Designing a minibinder for an RNA polymerase sigma-70 factor

The target is an RNA polymerase sigma-70 factor, or possibly one domain of it, from a Bacteroidota bacterium.

Target sequence: MHPENLQFERIRQGDVREYEKVFRTYYQALCNYACTFLKDPDEAEETVQQVFVTIWNKREQISINTTLQAYLYRAVNNASLNRIRHQKVRNEHRDQVMAMESPVVEHTAQQVISKELTREIRKAVEALPDKCREAFEMSRYEGLSYAEIAEQQGVSVKAIEKQMGKALRLLRVALADYLPLILLYLSEGFRS

Starting binder sequence: MSIKDLSIEDLENLDLDLEELQELFEELLEYFRDGEGDEEVIELFESVAFPLILYEYAANHFQ

Folding the sequences together gives this model.
Amino acid sequence: MHPENLQFERIRQGDVREYEKVFRTYYQALCNYACTFLKDPDEAEETVQQVFVTIWNKREQISINTTLQAYLYRAVNNASLNRIRHQKVRNEHRDQVMAMESPVVEHTAQQVISKELTREIRKAVEALPDKCREAFEMSRYEGLSYAEIAEQQGVSVKAIEKQMGKALRLLRVALADYLPLILLYLSEGFRS
Amino acid sequence: MSIKDLSIEDLENLDLDLEELQELFEELLEYFRDGEGDEEVIELFESVAFPLILYEYAANHFQ
Repeated sequence: MHPENLQFERIRQGDVREYEKVFRTYYQALCNYACTFLKDPDEAEETVQQVFVTIWNKREQISINTTLQAYLYRAVNNASLNRIRHQKVRNEHRDQVMAMESPVVEHTAQQVISKELTREIRKAVEALPDKCREAFEMSRYEGLSYAEIAEQQGVSVKAIEKQMGKALRLLRVALADYLPLILLYLSEGFRS
Repeated sequence: MSIKDLSIEDLENLDLDLEELQELFEELLEYFRDGEGDEEVIELFESVAFPLILYEYAANHFQ
């Protein structure tokens, strides 16, 4: 269990005040995020409200293996994309999909997202098996080419390619639930 | 390189550098803004996003 999920454990146990606190903390930001996909503020609010209703109703069955922030954004991301797919089938003429148009994110929210991603990526890299972690660190931190890494380790370039591929696959699995935060962070970086 | 020809395996095998990943991400973002954000484009977007965030992490953090 992620240590930051003590707040959710209180919600799971029926703490209405803690649930309301989470709602007040994230509601507007999640609506702004949903609105980048849906373009209609009323649909964005409905989507976010439904996510929170689901969280409360199924709180005893929900497993949160990430930070609560990452979970909420993933839930809203999935619900928004689902709505877009259904609208595209039923109402193609009506809507232009503008998903991932840069959401309005406050400066402090961006800093919190950046700090959270940094922490989670560091944890994922540290959890890598030794050989693939070493190859990843030499390539990304030290800037060595695969040929240079292979020479230093006394192995073939193909062996290093294999270790890097393994590292990237393991990191993708470890960070999969953070994908909406990653996309949000990267999209904001290209807006400025 | 064409966005239409990319896969997760291609990204891993191509050993794309930071600049190449940034260019691909910008192209995918443009497709998404133009209303081309279907499931296939979203999957490519995700495939580029993971290597890109790892490069940005490494560039912004020392051991």

Every structure and binding effect described here is a computational prediction, not a measurement.

1. Q: With the starting binder as the template, what do Glu46Leu, Ala49Leu, Leu52Phe and Tyr57Leu in its third helix do? A: Predicted affinity is far lower, and the template stays. In the template, Glu46 lies against target Leu179, Leu52 against Leu186 and Phe190, and Tyr57 against Thr118, Ile121, Arg122 and Tyr141, while Ala49 grazes a hydrophobic patch. The variant cannot be placed reliably. Crowding at positions 49 and 52 or loss of the tyrosine ring could be responsible.

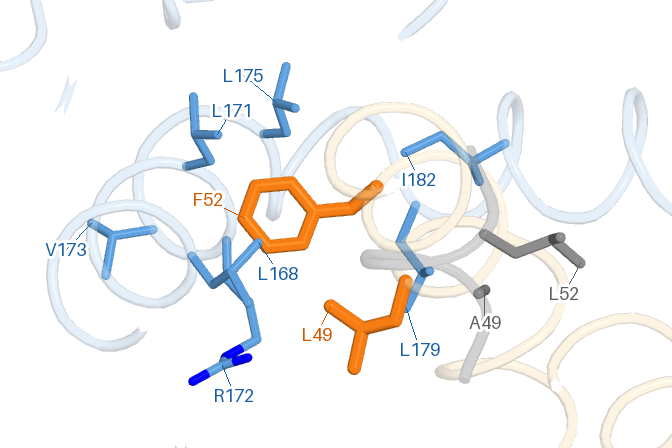
Ala49Leu and Leu52Phe overlaid on the template's pose near target Leu175, Leu179 and Ile182, with old side chains gray, new ones orange and target residues blue. Dashes in these pictures mark polar contacts in a single prediction; some don't hold up in repeat predictions, and the text doesn't count them.

2. Q: How does the binder fare with Leu52Gly and Asn60Glu? A: It is predicted to bind much worse, so neither is kept. Leu52 covers target Leu186 and Phe190, whereas Asn60 only brushes Tyr185. No dependable pose emerges. Glycine removes a hydrophobic side chain and tends to destabilize helices, making it the likelier cause, though it is not tested alone.

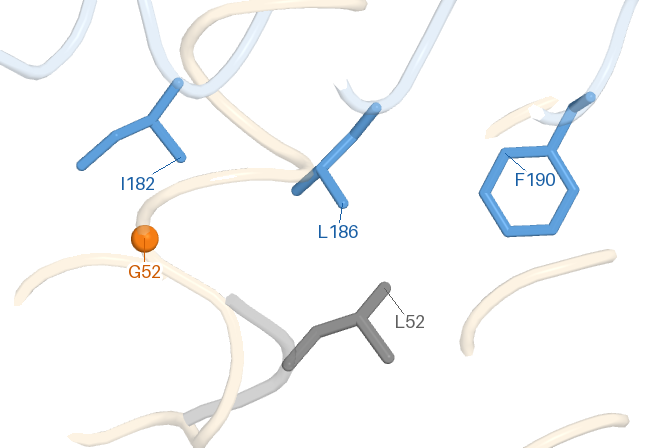
Leu52Gly overlaid on the template's pose beside target Ile182, Leu186 and Phe190.

3. Q: What follows from Glu12Gln and Ile53Lys? A: Predicted affinity is much lower, and the template is unchanged. Glu12, in the first helix, has no consistent target contact, but Ile53 nestles against target Ile182, Tyr185 and Leu186. The variant's position is uncertain. Burying a charge among these nonpolar side chains would plausibly be costly.

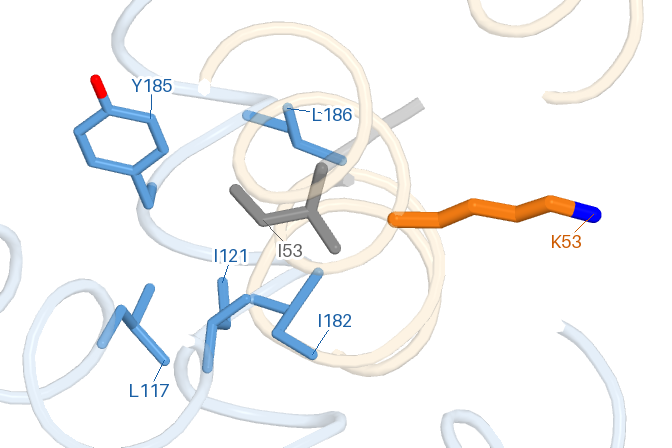
Ile53Lys overlaid on the template's pose among target Ile182, Tyr185 and Leu186.

4. Q: What is the effect of Gly35Asn and Leu54Gly? A: The variant is predicted to bind far worse and is dropped. Gly35, in a loop, skims target Lys88, while Leu54 rests on Phe136 and Leu171. The model finds no trustworthy arrangement. Removing the leucine may leave a hydrophobic gap and loosen the third helix, although the loop could also miss its glycine.

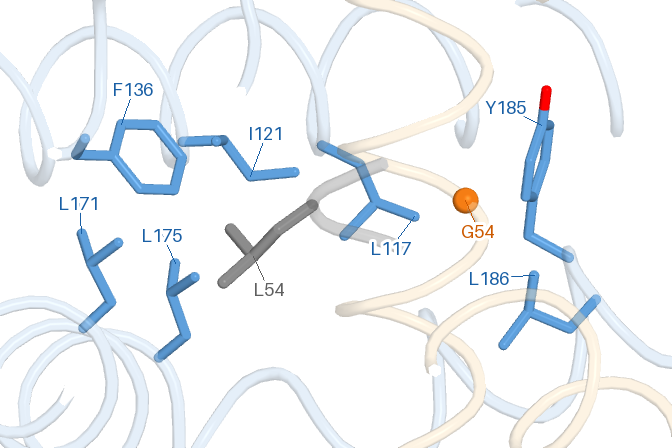
Leu54Gly overlaid on the template's pose near target Phe136 and Leu171.

5. Q: What does Ile53Met do by itself? A: Predicted affinity is lower, so isoleucine stays. Methionine is also hydrophobic, yet the fit against target Ile182, Tyr185 and Leu186 gives way to an uncertain pose. Together with step 3, this suggests that the site prefers a compact, branched side chain to a long, flexible one.

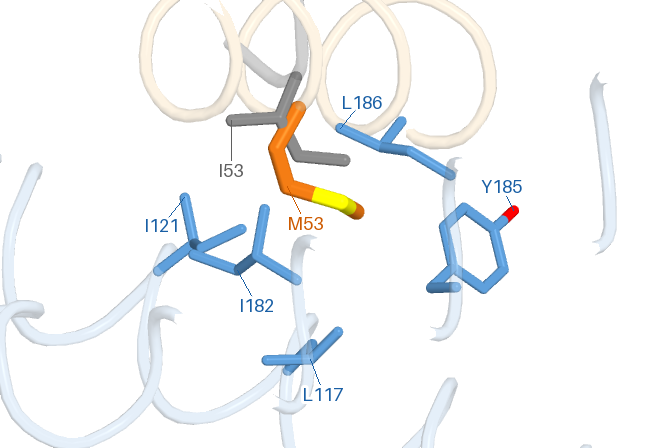
Ile53Met beside target Ile182, Tyr185 and Leu186.

6. Q: How do Asp15Ile, Phe25Trp, Phe32Ile and Glu56Phe affect the binder? A: Together they make predicted affinity far lower, and none is retained. Asp15, in a loop, hydrogen-bonds to target Tyr146. From the second helix, Phe25 meets target Leu183, Leu186 and Phe190, and Phe32 meets Phe37. Glu56 only grazes Tyr185 and Leu186. Isoleucine cannot make aspartate's side-chain hydrogen bond, and the other substitutions reshape contacting surfaces, but without a reliable pose the cause remains open.

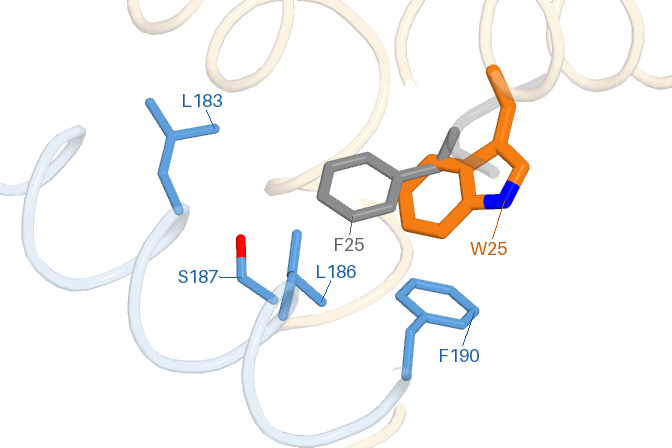
Phe25Trp overlaid on the template's pose near target Leu183, Leu186 and Phe190.

7. Q: What happens with Leu29His, in the second helix? A: Predicted affinity is about the same, and the template keeps leucine. Both side chains make only glancing contact with target Ser187, so a more polar residue probably has little to disturb here.

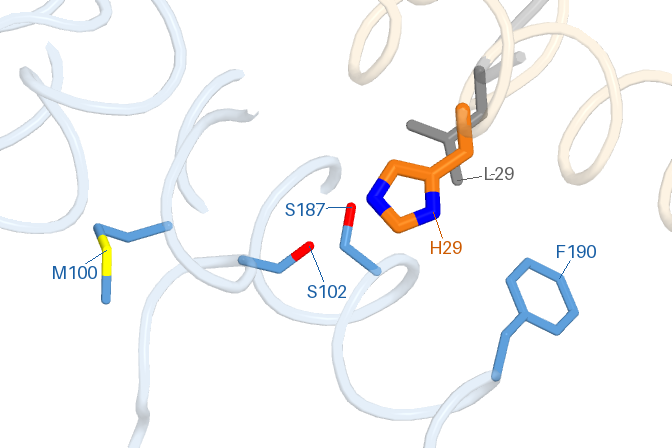
Leu29His near target Ser187 and Phe190.

8. Q: What comes of Glu12Lys with Leu52Ile? A: The pair leaves predicted affinity essentially unchanged and is not adopted. Position 12 lacks a lasting contact with either charge. Ile52 covers target Leu186 and Phe190 as leucine does, and binder Phe32 gains contact with target Thr36. A similarly sized aliphatic residue appears to be tolerated at position 52.

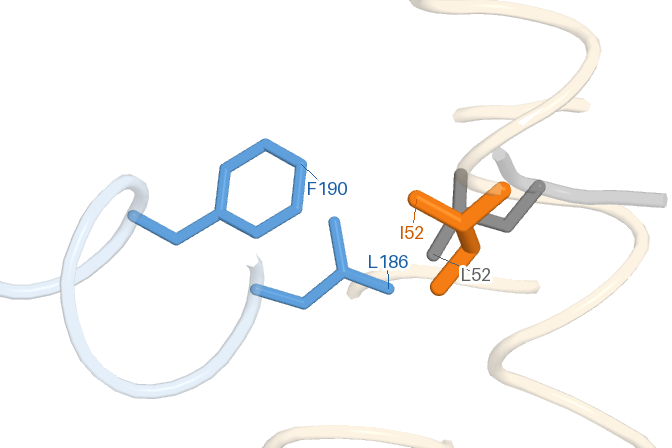
Leu52Ile beside target Leu186 and Phe190.

9. Q: How does the binder respond to Glu12Gln, Glu39Phe, Phe50Gln and Ala58Gly? A: It is predicted to bind much worse, and the template stands. Glu12 has no stable partner, but Glu39 forms a salt bridge with target Arg85, Phe50 lies against Arg172, Leu175, Ala176, Leu179 and Ile182, and Ala58 meets Arg140 and Tyr141. The variant has no credible pose. Losing the charge pair, the aromatic ring or the helix-favoring alanine could each contribute.

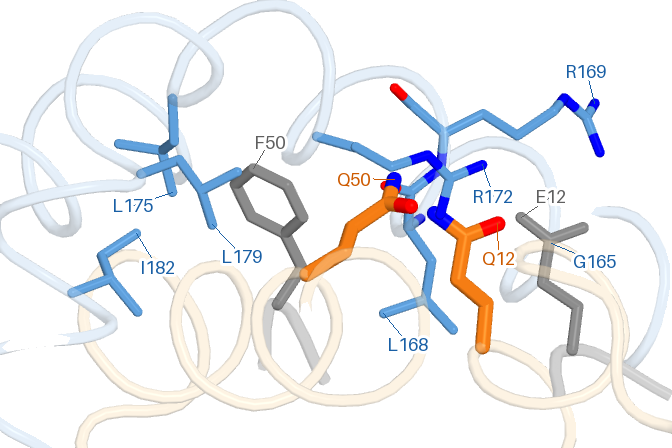
Phe50Gln and Glu12Gln overlaid on the template's pose near target Arg169, Arg172, Leu175 and Leu179.

10. Q: What results from Glu12Gln and Glu46Tyr? A: Predicted affinity is lower, so both are discarded. Glu12 is not regularly in contact, while Glu46 lies along target Leu179. The new pose is doubtful. A bulky ring may fit poorly there, but Glu12Gln is never tested alone and cannot be excluded as a cause.

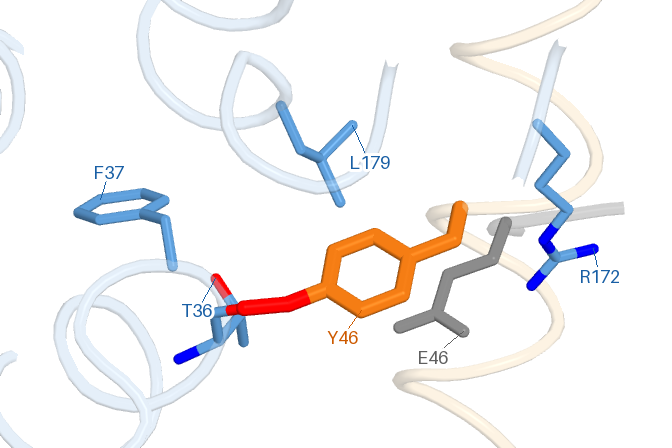
Glu46Tyr near target Phe37, Arg172 and Leu179.

11. Q: What does Phe45Tyr, in the third helix, do? A: Predicted affinity is higher, and this variant becomes the template. Tyrosine keeps phenylalanine's contact with target Leu183 and also reaches Phe37. Binder Ile42 gains contact with target Arg85 and Ala49 with Leu183, while Phe25 loses Phe190. No hydrogen bond appears for the added hydroxyl, so the benefit may come from a snugger fit of the ring and its neighbors.

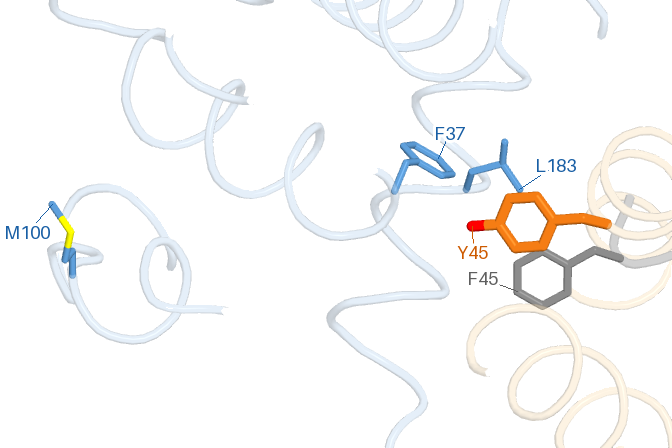
Phe45Tyr near target Phe37 and Leu183.

12. Q: How do Asn13Ser and Asn60Gln change things? A: The binder is predicted to bind better, and both enter the template. Position 13 has no consistent contact before or after. Gln60 hydrogen-bonds to target Tyr185, which Asn60 does not steadily reach in the preceding template. Binder Phe25 and Glu26 also gain contact with target Phe190, and Leu29 with Phe37. Glutamine's extra length is a plausible explanation, though the substitutions are not separated.

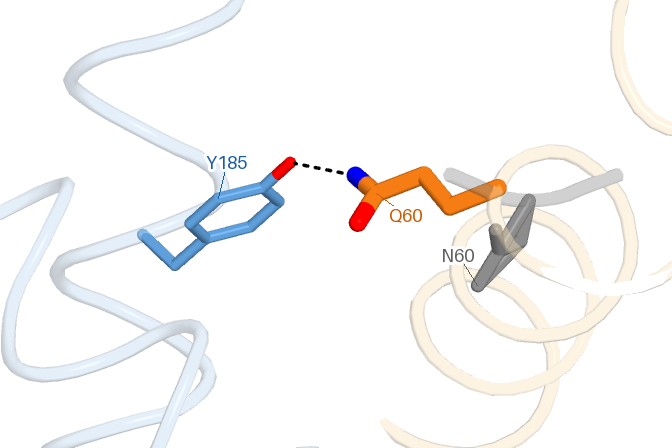
Asn60Gln beside target Tyr185.

13. Q: What is the effect of Glu36Gln with Leu52Ile? A: Predicted affinity is higher, and both are carried forward. Loop position 36 makes no regular contact either way, and Ile52 keeps target Leu186 but gives up Phe190. Elsewhere, binder Asp15 gains a hydrogen bond to the backbone of target Tyr146, and Phe32 reaches Leu81. The substituted residues' own contacts do not explain the gain, and Leu52Ile was part of a neutral pair in step 8.

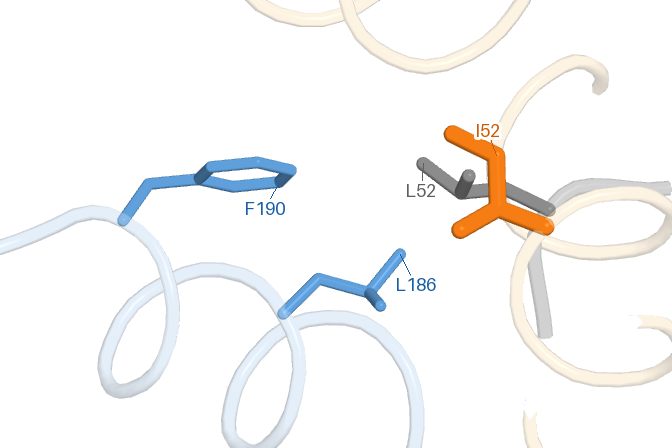
Leu52Ile near target Leu186 and Phe190.

14. Q: What happens with Phe50Thr and Ile53Met? A: This variant is predicted to bind far worse and is set aside. Phe50 sits firmly against target Arg172, Leu175, Ala176, Leu179 and Ile182, a surface that threonine merely skims. Met53 retains target Leu117, Ile121, Ile182 and Tyr185 but loses Ile113. Binder Ala49 gains Leu183, but Glu56 loses Tyr185, and the hydrogen bonds from Asp15 and Gln60 to the target backbone at Tyr146 and Gln111 disappear. Threonine seems too small, and step 5 suggests that methionine adds to the cost.

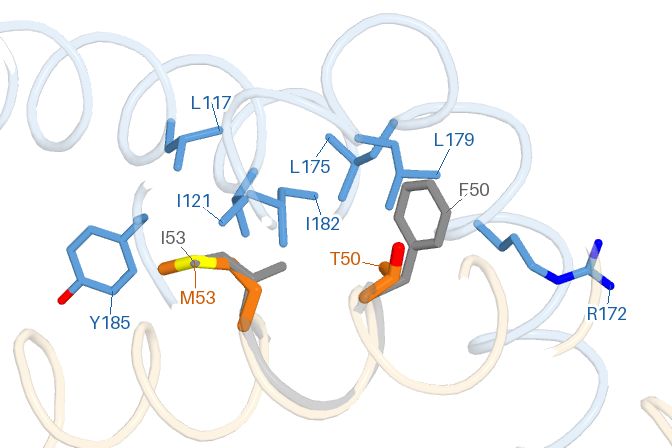
Ile53Met and Phe50Thr near target Leu117, Ile121, Leu175, Leu179 and Ile182.

15. Q: What do Leu14Met, Gln22Glu, Ile42Phe and Pro51Gln do together? A: Predicted affinity is higher, and all join the template. Leu14 grazes target Tyr146, whereas Met14 hydrogen-bonds to it through its own backbone. Position 22 loses light contacts with target His107 and Phe190, position 42 shifts from Arg85 to Asn77, and Gln51 reaches Leu168 where proline has no steady contact. Binder Ile8 gains target Arg172 and Ser13 gains Glu161, while Glu12 loses Arg169. Replacing proline may relieve strain in the third helix, but no substitution can be credited individually.

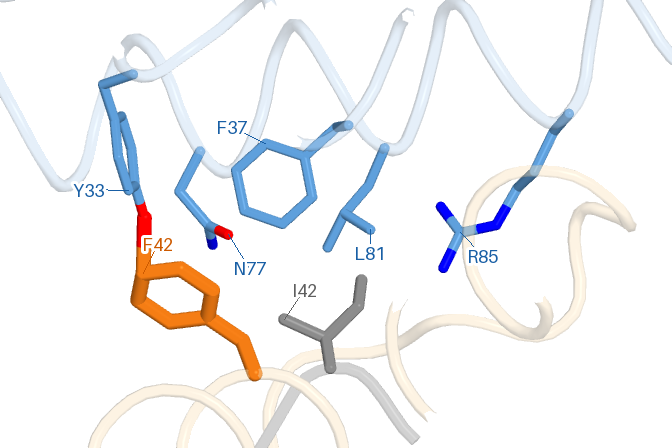
Ile42Phe near target Asn77, Leu81 and Arg85.

The best design overall is the template after step 15. It carries the substitutions from steps 11, 12, 13 and 15, has a confidently modelled interface, and is predicted to bind far better than the starting binder.

Final binder sequence: MSIKDLSIEDLESMDLDLEELEELFEELLEYFRDGQGDEEVFELYESVAFQIILYEYAAQHFQ

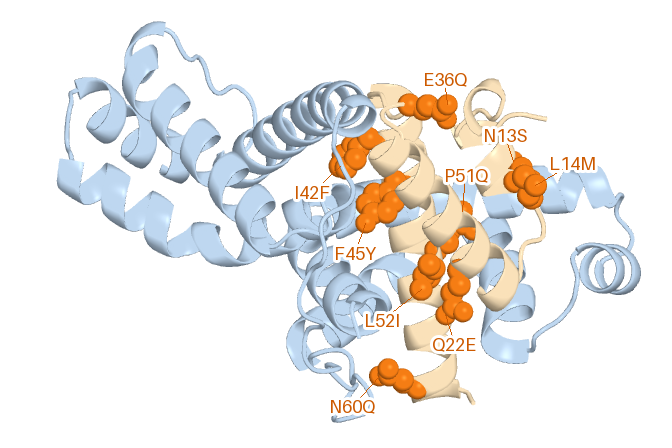
The whole final complex, with the target pale blue, the binder pale orange and side chains that differ from the start as orange spheres.

The predictions favor a binder whose third helix presents well-fitted hydrophobic side chains to the target's helices. That means a large ring at position 50 against target Leu175, Leu179 and Ile182, isoleucine at 53 against Leu117, Ile182 and Tyr185, and leucine at 54 against Phe136 and Leu171. Position 52 accepts leucine or isoleucine against target Leu186, and tyrosine is preferred to phenylalanine at 45, beside Leu183. Binder Tyr57 and Ala58 cover the area around target Tyr141, while Phe25 and Phe32 add aromatic contacts from the second helix.

Polar contacts complete the modelled interface: binder Asp15 with target Tyr146, Gln60 with Tyr185 and the backbone of Gln111 and Ile113, Tyr55 with Arg140, Glu12 with Arg172, and Glu39 with Arg74. The predictions disfavor methionine at 53. Less directly, since these come with other substitutions, they argue against a charge at 53, smaller polar residues at 50, glycine at 52 or 54, and large nonpolar replacements for Glu46.